Biochemist: The target is a DUF4843 domain-containing protein from Chryseolinea, possibly just one domain of it: MKRTLTYLAVTLLSAMIISACKKDDDETYNCPISLSTKAPADGLVVYSVTLESGAGVANLITYQGTSGKVTLNNPDLPFHVTIDVKTDDIISIATNVTAMHGKIAVGYAFSDPGGVVPEVDTQYCEN

The starting nanobody, numbered sequentially rather than by an antibody scheme, is: QVQLVETGGGLVQAGGSLRLSCAASGRGANPILMAWFRQAPGTEREFVALIGSSGGAIYADSVKGRFVISRDNDKNMAYLQMNSLKSEDTAIYYCGATNRREIPSPDSEDSYDYWGQGTQVTVSS

Co-folded model of the target and the binder:
Amino acid sequence: MKRTLTYLAVTLLSAMIISACKKDDDETYNCPISLSTKAPADGLVVYSVTLESGAGVANLITYQGTSGKVTLNNPDLPFHVTIDVKTDDIISIATNVTAMHGKIAVGYAFSDPGGVVPEVDTQYCEN
Amino acid sequence: QVQLVETGGGLVQAGGSLRLSCAASGRGANPILMAWFRQAPGTEREFVALIGSSGGAIYADSVKGRFVISRDNDKNMAYLQMNSLKSEDTAIYYCGATNRREIPSPDSEDSYDYWGQGTQVTVSS
Repeated sequence: MKRTLTYLAVTLLSAMIISACKKDDDETYNCPISLSTKAPADGLVVYSVTLESGAGVANLITYQGTSGKVTLNNPDLPFHVTIDVKTDDIISIATNVTAMHGKIAVGYAFSDPGGVVPEVDTQYCEN
Repeated sequence: QVQLVETGGGLVQAGGSLRLSCAASGRGANPILMAWFRQAPGTEREFVALIGSSGGAIYADSVKGRFVISRDNDKNMAYLQMNSLKSEDTAIYYCGATNRREIPSPDSEDSYDYWGQGTQVTVSS
């Protein structure tokens, strides 16, 4: 009358042993993402690094600020910054991000005086 | 240092138009960003539109295609042209400004250092 209990105990032990097998290579995915352009007109640029789903981190964000490049180590997500730009100003963001069963978006968007976005790019880091 | 005064609020019928103005004065009266926010009774202050000193604009999704933000840097003025008004647009409209050159969350009220007193917009059915 104890066969069911014996099978359950053996099954749980076998599943725990199998679950202890190594699968660590699938847990993270590291992406270097760099995007750049020149401002096509006077306007605004928004740099963004966002966690779209799951988990992930930004290890490094370097963006073109008003007075040169700005580097952030391990900034919190979401990251956004808005900068006023003139025609031909450098628009640049370079990142190192790590997805942890997640999807990270890295991008910029340039908005002109009409609120049109003629220059936009987004790349993803996903596992 | 920057003083902001909103004008142009009032009562308007649904489907109508209204133009708000924000006059900036004082030291630093040509701000890097100027923005319109609004607050209806019982709600948080919400972002409407912003404009940079170079004229770049960003709009809330709820007003895109209906509202137009502009500025005149020579006169230290920002404007909000509101078209196709709805009862949901009823609120106190606030002008905000900042001289910070790099703004993390320009759609957040925390990004603006100076505020006007607000102007009431009421949209009737």

Structural biologist: All the structures and binding outcomes here are computational predictions, and none has been measured.

Biochemist: Does Arg101Trp push the binder's affinity up or down?

Structural biologist: Down, in the prediction. Arg101, in CDR3, rests against Thr66 in a target loop. Tryptophan instead lies against the target's Ser48, Gly107, Tyr108 and Ala109, and the nanobody docks differently. The large ring may favor another surface at the expense of the original fit.

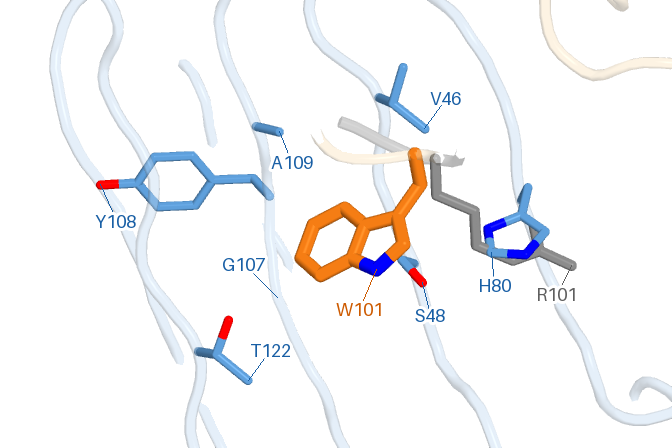
Arg101Trp near target Ser48, Tyr108 and Ala109, with the old binder overlaid on the new pose, the old side chain gray, the new one orange and target residues blue. In every panel, a dashed line is a polar contact in that particular model; some don't hold up in repeat predictions, and the text doesn't count them.

Biochemist: What would you expect Gly52Tyr to do to binding strength?

Structural biologist: Probably weaken it greatly. Gly52, in CDR2, only grazes the target's Leu44 and Asp84, and the variant has no reliable docked arrangement. There may be no room for a ring here.

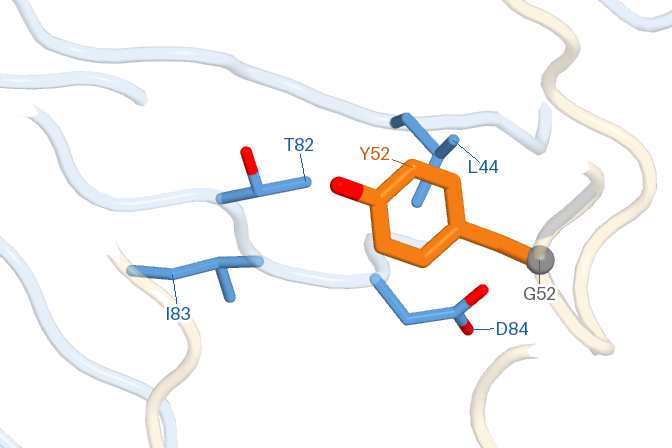
Gly52Tyr overlaid on the parent pose, beside target Leu44 and Asp84.

Biochemist: How does Gly56Lys affect the favorability of binding?

Structural biologist: It is predicted to fall sharply. This CDR2 glycine skims the target's Gly43, Leu44 and Ser111 through Pro113. Lysine might seem a partner for target Asp112, but no convincing complex emerges, perhaps because the loop needs glycine's small size or backbone freedom.

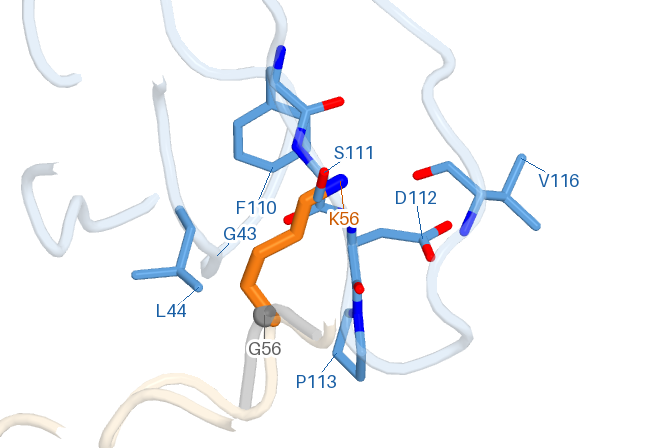
Gly56Lys overlaid on the parent pose, near target Leu44, Asp112 and Pro113.

Biochemist: Should Leu50Tyr + Gly52Asn + Gly56Arg + Pro106Asp bind worse than the parent sequence?

Structural biologist: Yes, far worse, with no dependable pose predicted. The CDR2 mutations add bulk where the binder brushes target Leu44, while CDR3 trades a proline lying against target Thr82 for a charge. Crowding is plausible, but no single mutation can be blamed.

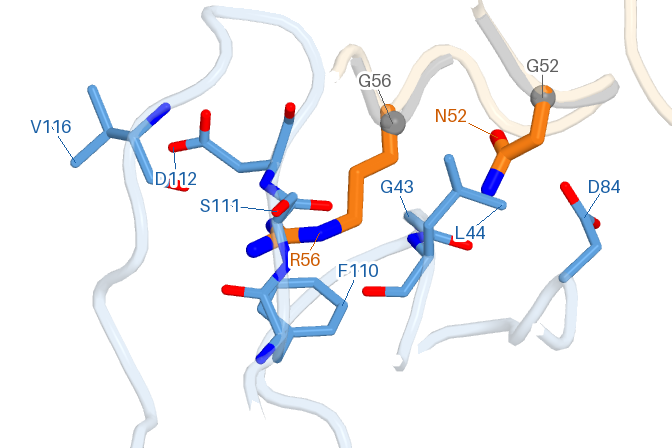
Gly52Asn and Gly56Arg overlaid on the parent pose, near target Leu44, Asp84 and Asp112.

Biochemist: Which way does Ser53Gly + Ala57Pro + Tyr59Val + Pro104Phe move affinity?

Structural biologist: Steeply down, according to the model, and the docking becomes uncertain. In CDR2, Ser53 gives up a hydroxyl that hydrogen-bonds to target Asp84, and proline restricts the backbone near Asp112, while Tyr59 has no steady contact to lose. In CDR3, phenylalanine adds bulk beside the target's His80 and Val81. These effects cannot be separated.

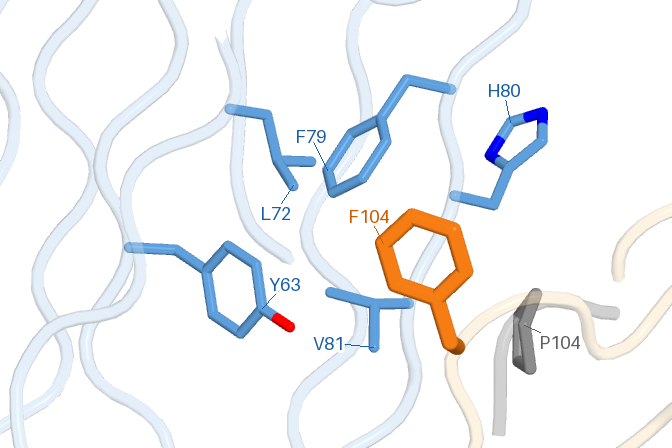
Pro104Phe beside target His80 and Val81.

Biochemist: What should Glu102Asn do to the strength of binding?

Structural biologist: Probably weaken it severely. Glu102, in CDR3, hydrogen-bonds to the target's Tyr63 and Thr66 backbone, and leans on Ile83. Asparagine yields no trustworthy pose. Being shorter and neutral, it presumably cannot replace the carboxylate's bonds.

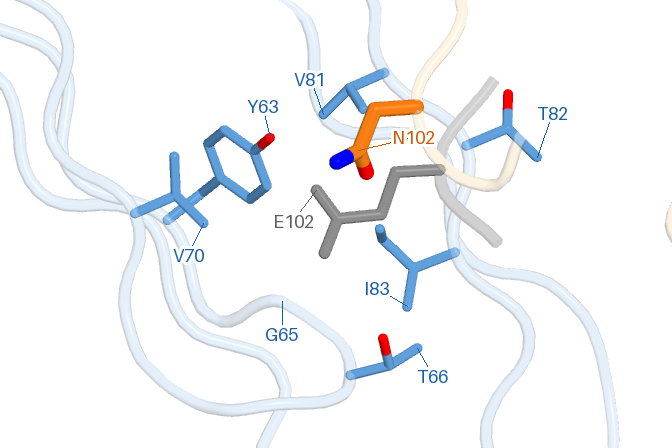
Glu102Asn among target Tyr63, Thr66 and Ile83.

Biochemist: How is binding affected by Arg101Leu?

Structural biologist: It becomes much less favorable in the prediction, with no settled placement to replace arginine's contact with target Thr66. Together with tryptophan, this suggests that hydrophobic side chains suit the position poorly.

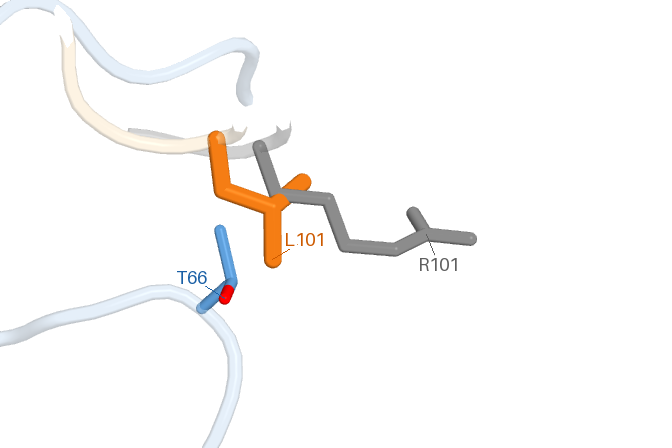
Arg101Leu overlaid on the parent pose, next to target Thr66.

Biochemist: Would the Gly56Trp variant bind worse than the parent sequence?

Structural biologist: Yes, it is expected to be much worse, and it finds no clear docking position. An aromatic ring does no better than lysine between the target's Leu44 and Pro113, which points toward size or backbone shape rather than charge.

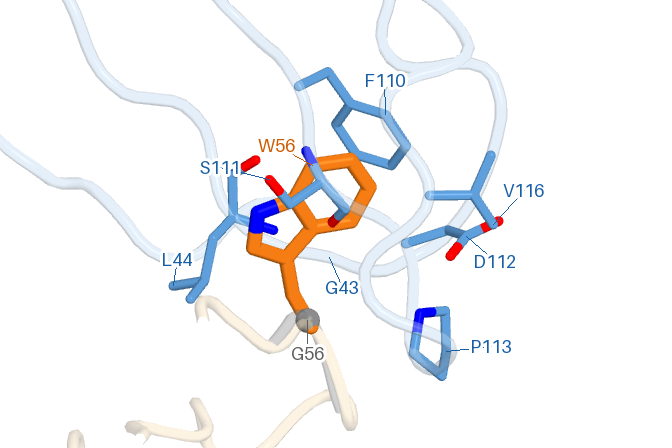
Gly56Trp overlaid on the parent pose, near target Leu44, Ser111 and Pro113.

Biochemist: Does Arg101Glu raise or lower affinity?

Structural biologist: It raises the predicted affinity. Glutamate rests on target Thr66 just as arginine does, so the contacts don't explain the gain. It stays polar, unlike leucine and tryptophan, and a negative charge may suit this acid-bearing protein's local loop better, though that is speculative. This variant becomes the parent sequence.

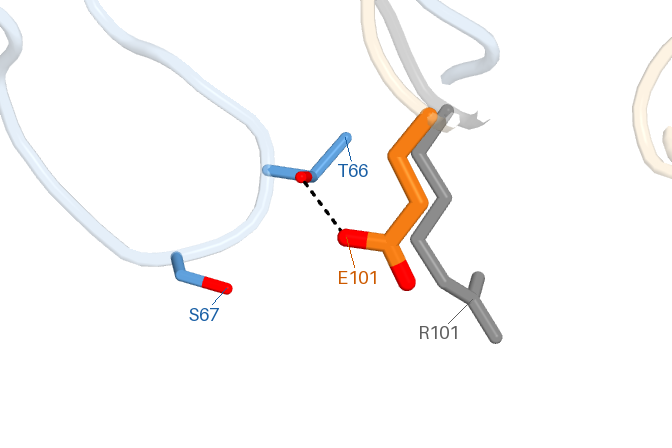
Arg101Glu beside target Thr66 and Ser67.

Biochemist: What do you expect from Pro106Tyr?

Structural biologist: Probably much stronger binding. Proline at this CDR3 position touches target Thr82, whereas tyrosine covers both Thr82 and Val46, on two target strands. The binder's Leu50 also settles against Leu44, and its Ile103 against Thr82. The broad ring seems to fill out a partly nonpolar patch and tighten the surrounding fit. Tyr106 joins Glu101 in the parent sequence.

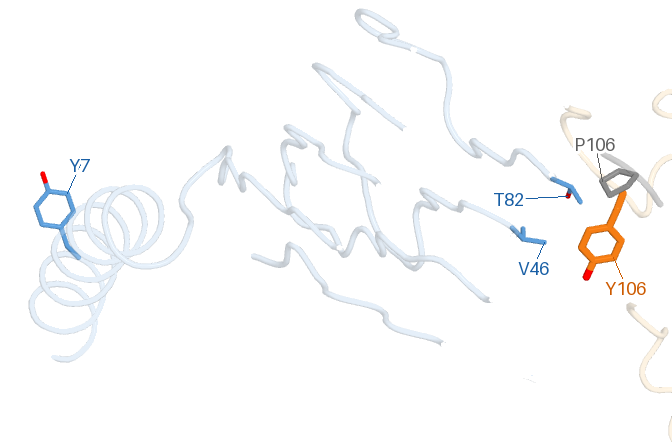
Pro106Tyr with target Val46 and Thr82.

Biochemist: What happens to the favorability of binding with Glu102Lys?

Structural biologist: The computed favorability drops a long way. Lysine keeps a contact with target Val81 but loses the one with Ile83 and both hydrogen bonds, to Tyr63 and the Thr66 backbone. The binder's Glu101 picks up a bond to Thr66, evidently too little to compensate. Lysine's ammonium cannot accept hydrogen bonds, so this and asparagine suggest the site wants an acceptor with glutamate's reach.

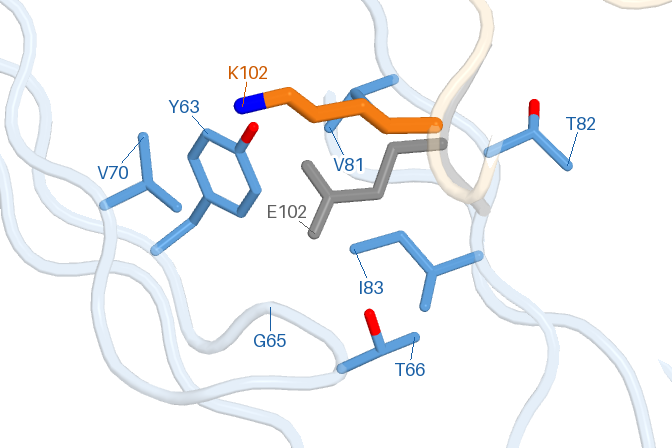
Glu102Lys among target Tyr63, Thr66, Val81 and Ile83.

Biochemist: Should Ala57Tyr bind worse than the parent sequence?

Structural biologist: Yes, far worse by prediction. In the current parent, this CDR2 alanine makes a backbone-to-backbone hydrogen bond with target Asp112. Tyrosine's backbone bonds to Ser111 instead, the residue lies against Pro113, and the binder's Tyr59 loses contact with target Gly115. The ring apparently shifts the two loops out of alignment.

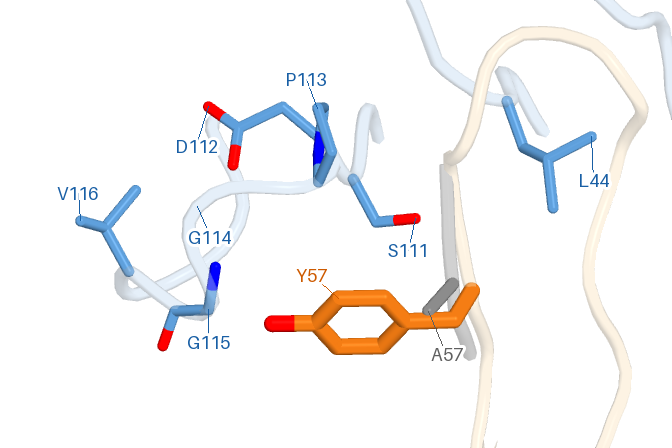
Ala57Tyr beside target Ser111, Asp112, Pro113 and Gly115.

Biochemist: Is affinity pushed up or down by Gly55Leu + Gly56Leu + Tyr59Asn + Ile103Glu?

Structural biologist: Far down, the model suggests, with no credible pose. Leucines replace two CDR2 glycines next to the target's Asp112 and Pro113, and asparagine replaces the ring touching Gly115. In CDR3, a charge appears where Ile103 lies on target Thr82 and bonds to its backbone. Earlier variants make position 56 a suspect, but any of these could contribute.

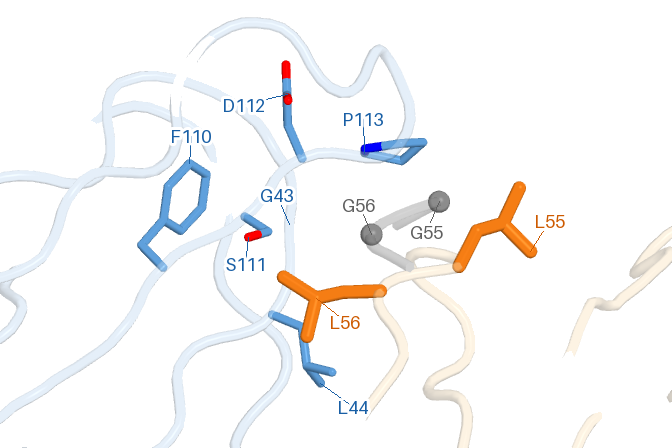
Gly55Leu and Gly56Leu near target Leu44, Asp112 and Pro113.

Biochemist: What would Gly52Tyr do to binding in the current parent sequence?

Structural biologist: Probably weaken it drastically again. Glycine still lies just against the target's Leu44 and Asp84, and tyrosine again leaves the docking unresolved. The CDR3 gains do not appear to offset bulk here.

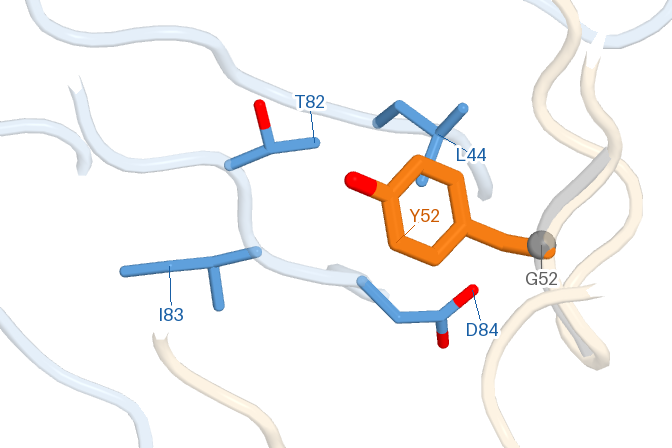
Gly52Tyr overlaid on the parent pose, near target Leu44, Thr82 and Asp84.

Biochemist: How does Ala29Ser + Ile32Asn + Ile103Val + Ser105Gly affect the favorability of binding?

Structural biologist: It goes up in the prediction. In CDR1, position 29 has no steady target contact and position 32 only brushes Asp84, before and after. In CDR3, Val103 keeps the backbone bond to target Thr82, though not isoleucine's packing. Ser105 merely grazes target His80, whereas the Gly105 backbone hydrogen-bonds to the His80 backbone and to Thr82. Glycine may let the loop hug that strand, but no variant isolates its effect. All four mutations enter the parent sequence.

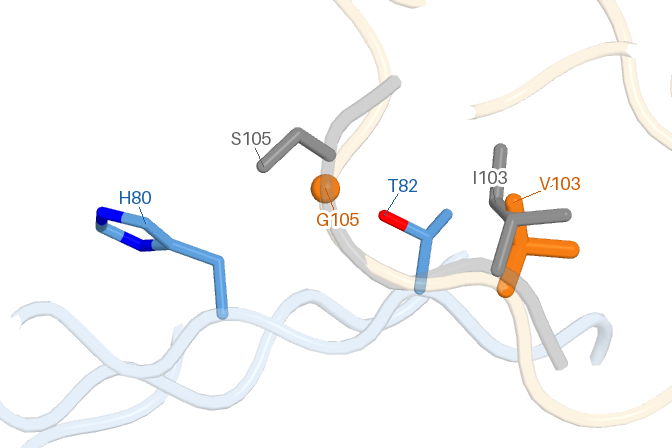
Ile103Val and Ser105Gly alongside target His80 and Thr82.

Biochemist: Would Leu50Val bind worse than the parent sequence?

Structural biologist: No, it is predicted to bind about the same. This CDR2 leucine sits against target Leu44, which the shorter valine hardly reaches, so that contact seems to matter little. Leu50 stays.

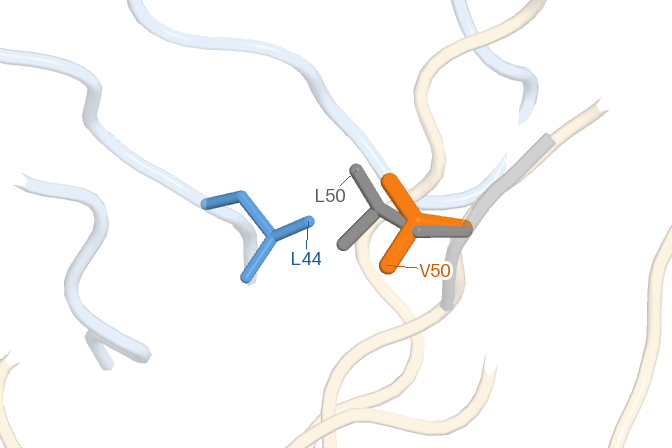
Leu50Val beside target Leu44.

Biochemist: Which design comes out best overall?

Structural biologist: The one carrying Ala29Ser + Ile32Asn + Arg101Glu + Ile103Val + Ser105Gly + Pro106Tyr. It is predicted to bind far better than the starting nanobody, with a confidently modelled interface. Its sequence is: QVQLVETGGGLVQAGGSLRLSCAASGRGSNPNLMAWFRQAPGTEREFVALIGSSGGAIYADSVKGRFVISRDNDKNMAYLQMNSLKSEDTAIYYCGATNREEVPGYDSEDSYDYWGQGTQVTVSS

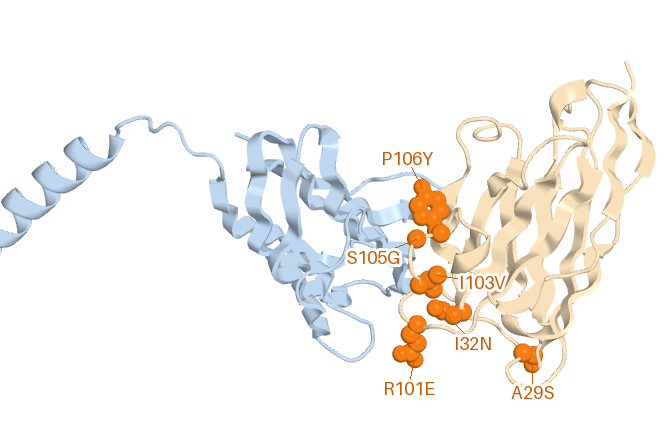
The final complex, with the target pale blue, the binder pale orange and side chains that differ from the start as orange spheres.

Biochemist: What does this target want from a binder?

Structural biologist: The predictions favor a CDR3 that follows the target's His80–Thr82 strand through backbone hydrogen bonds, here from Val103 and Gly105. They favor an aromatic ring at binder position 106 over target Val46, glutamate at 102 to bond with the target's Tyr63 and Thr66, and another glutamate at 101.

In CDR2, they favor a compact loop. Ser53 and Ser54 hydrogen-bond to target Asp84, Ser54 also reaches Lys86, and a small residue at 57 pairs with the Asp112 backbone. Ile58 and Leu50 cover target Leu44, with valine tolerated at 50, while Tyr59 rests on Gly115.

The changes to avoid, on these predictions, are bulky residues in place of the binder's Gly52, Gly56 or Ala57, hydrophobic side chains at 101, and loss of the carboxylate at 102.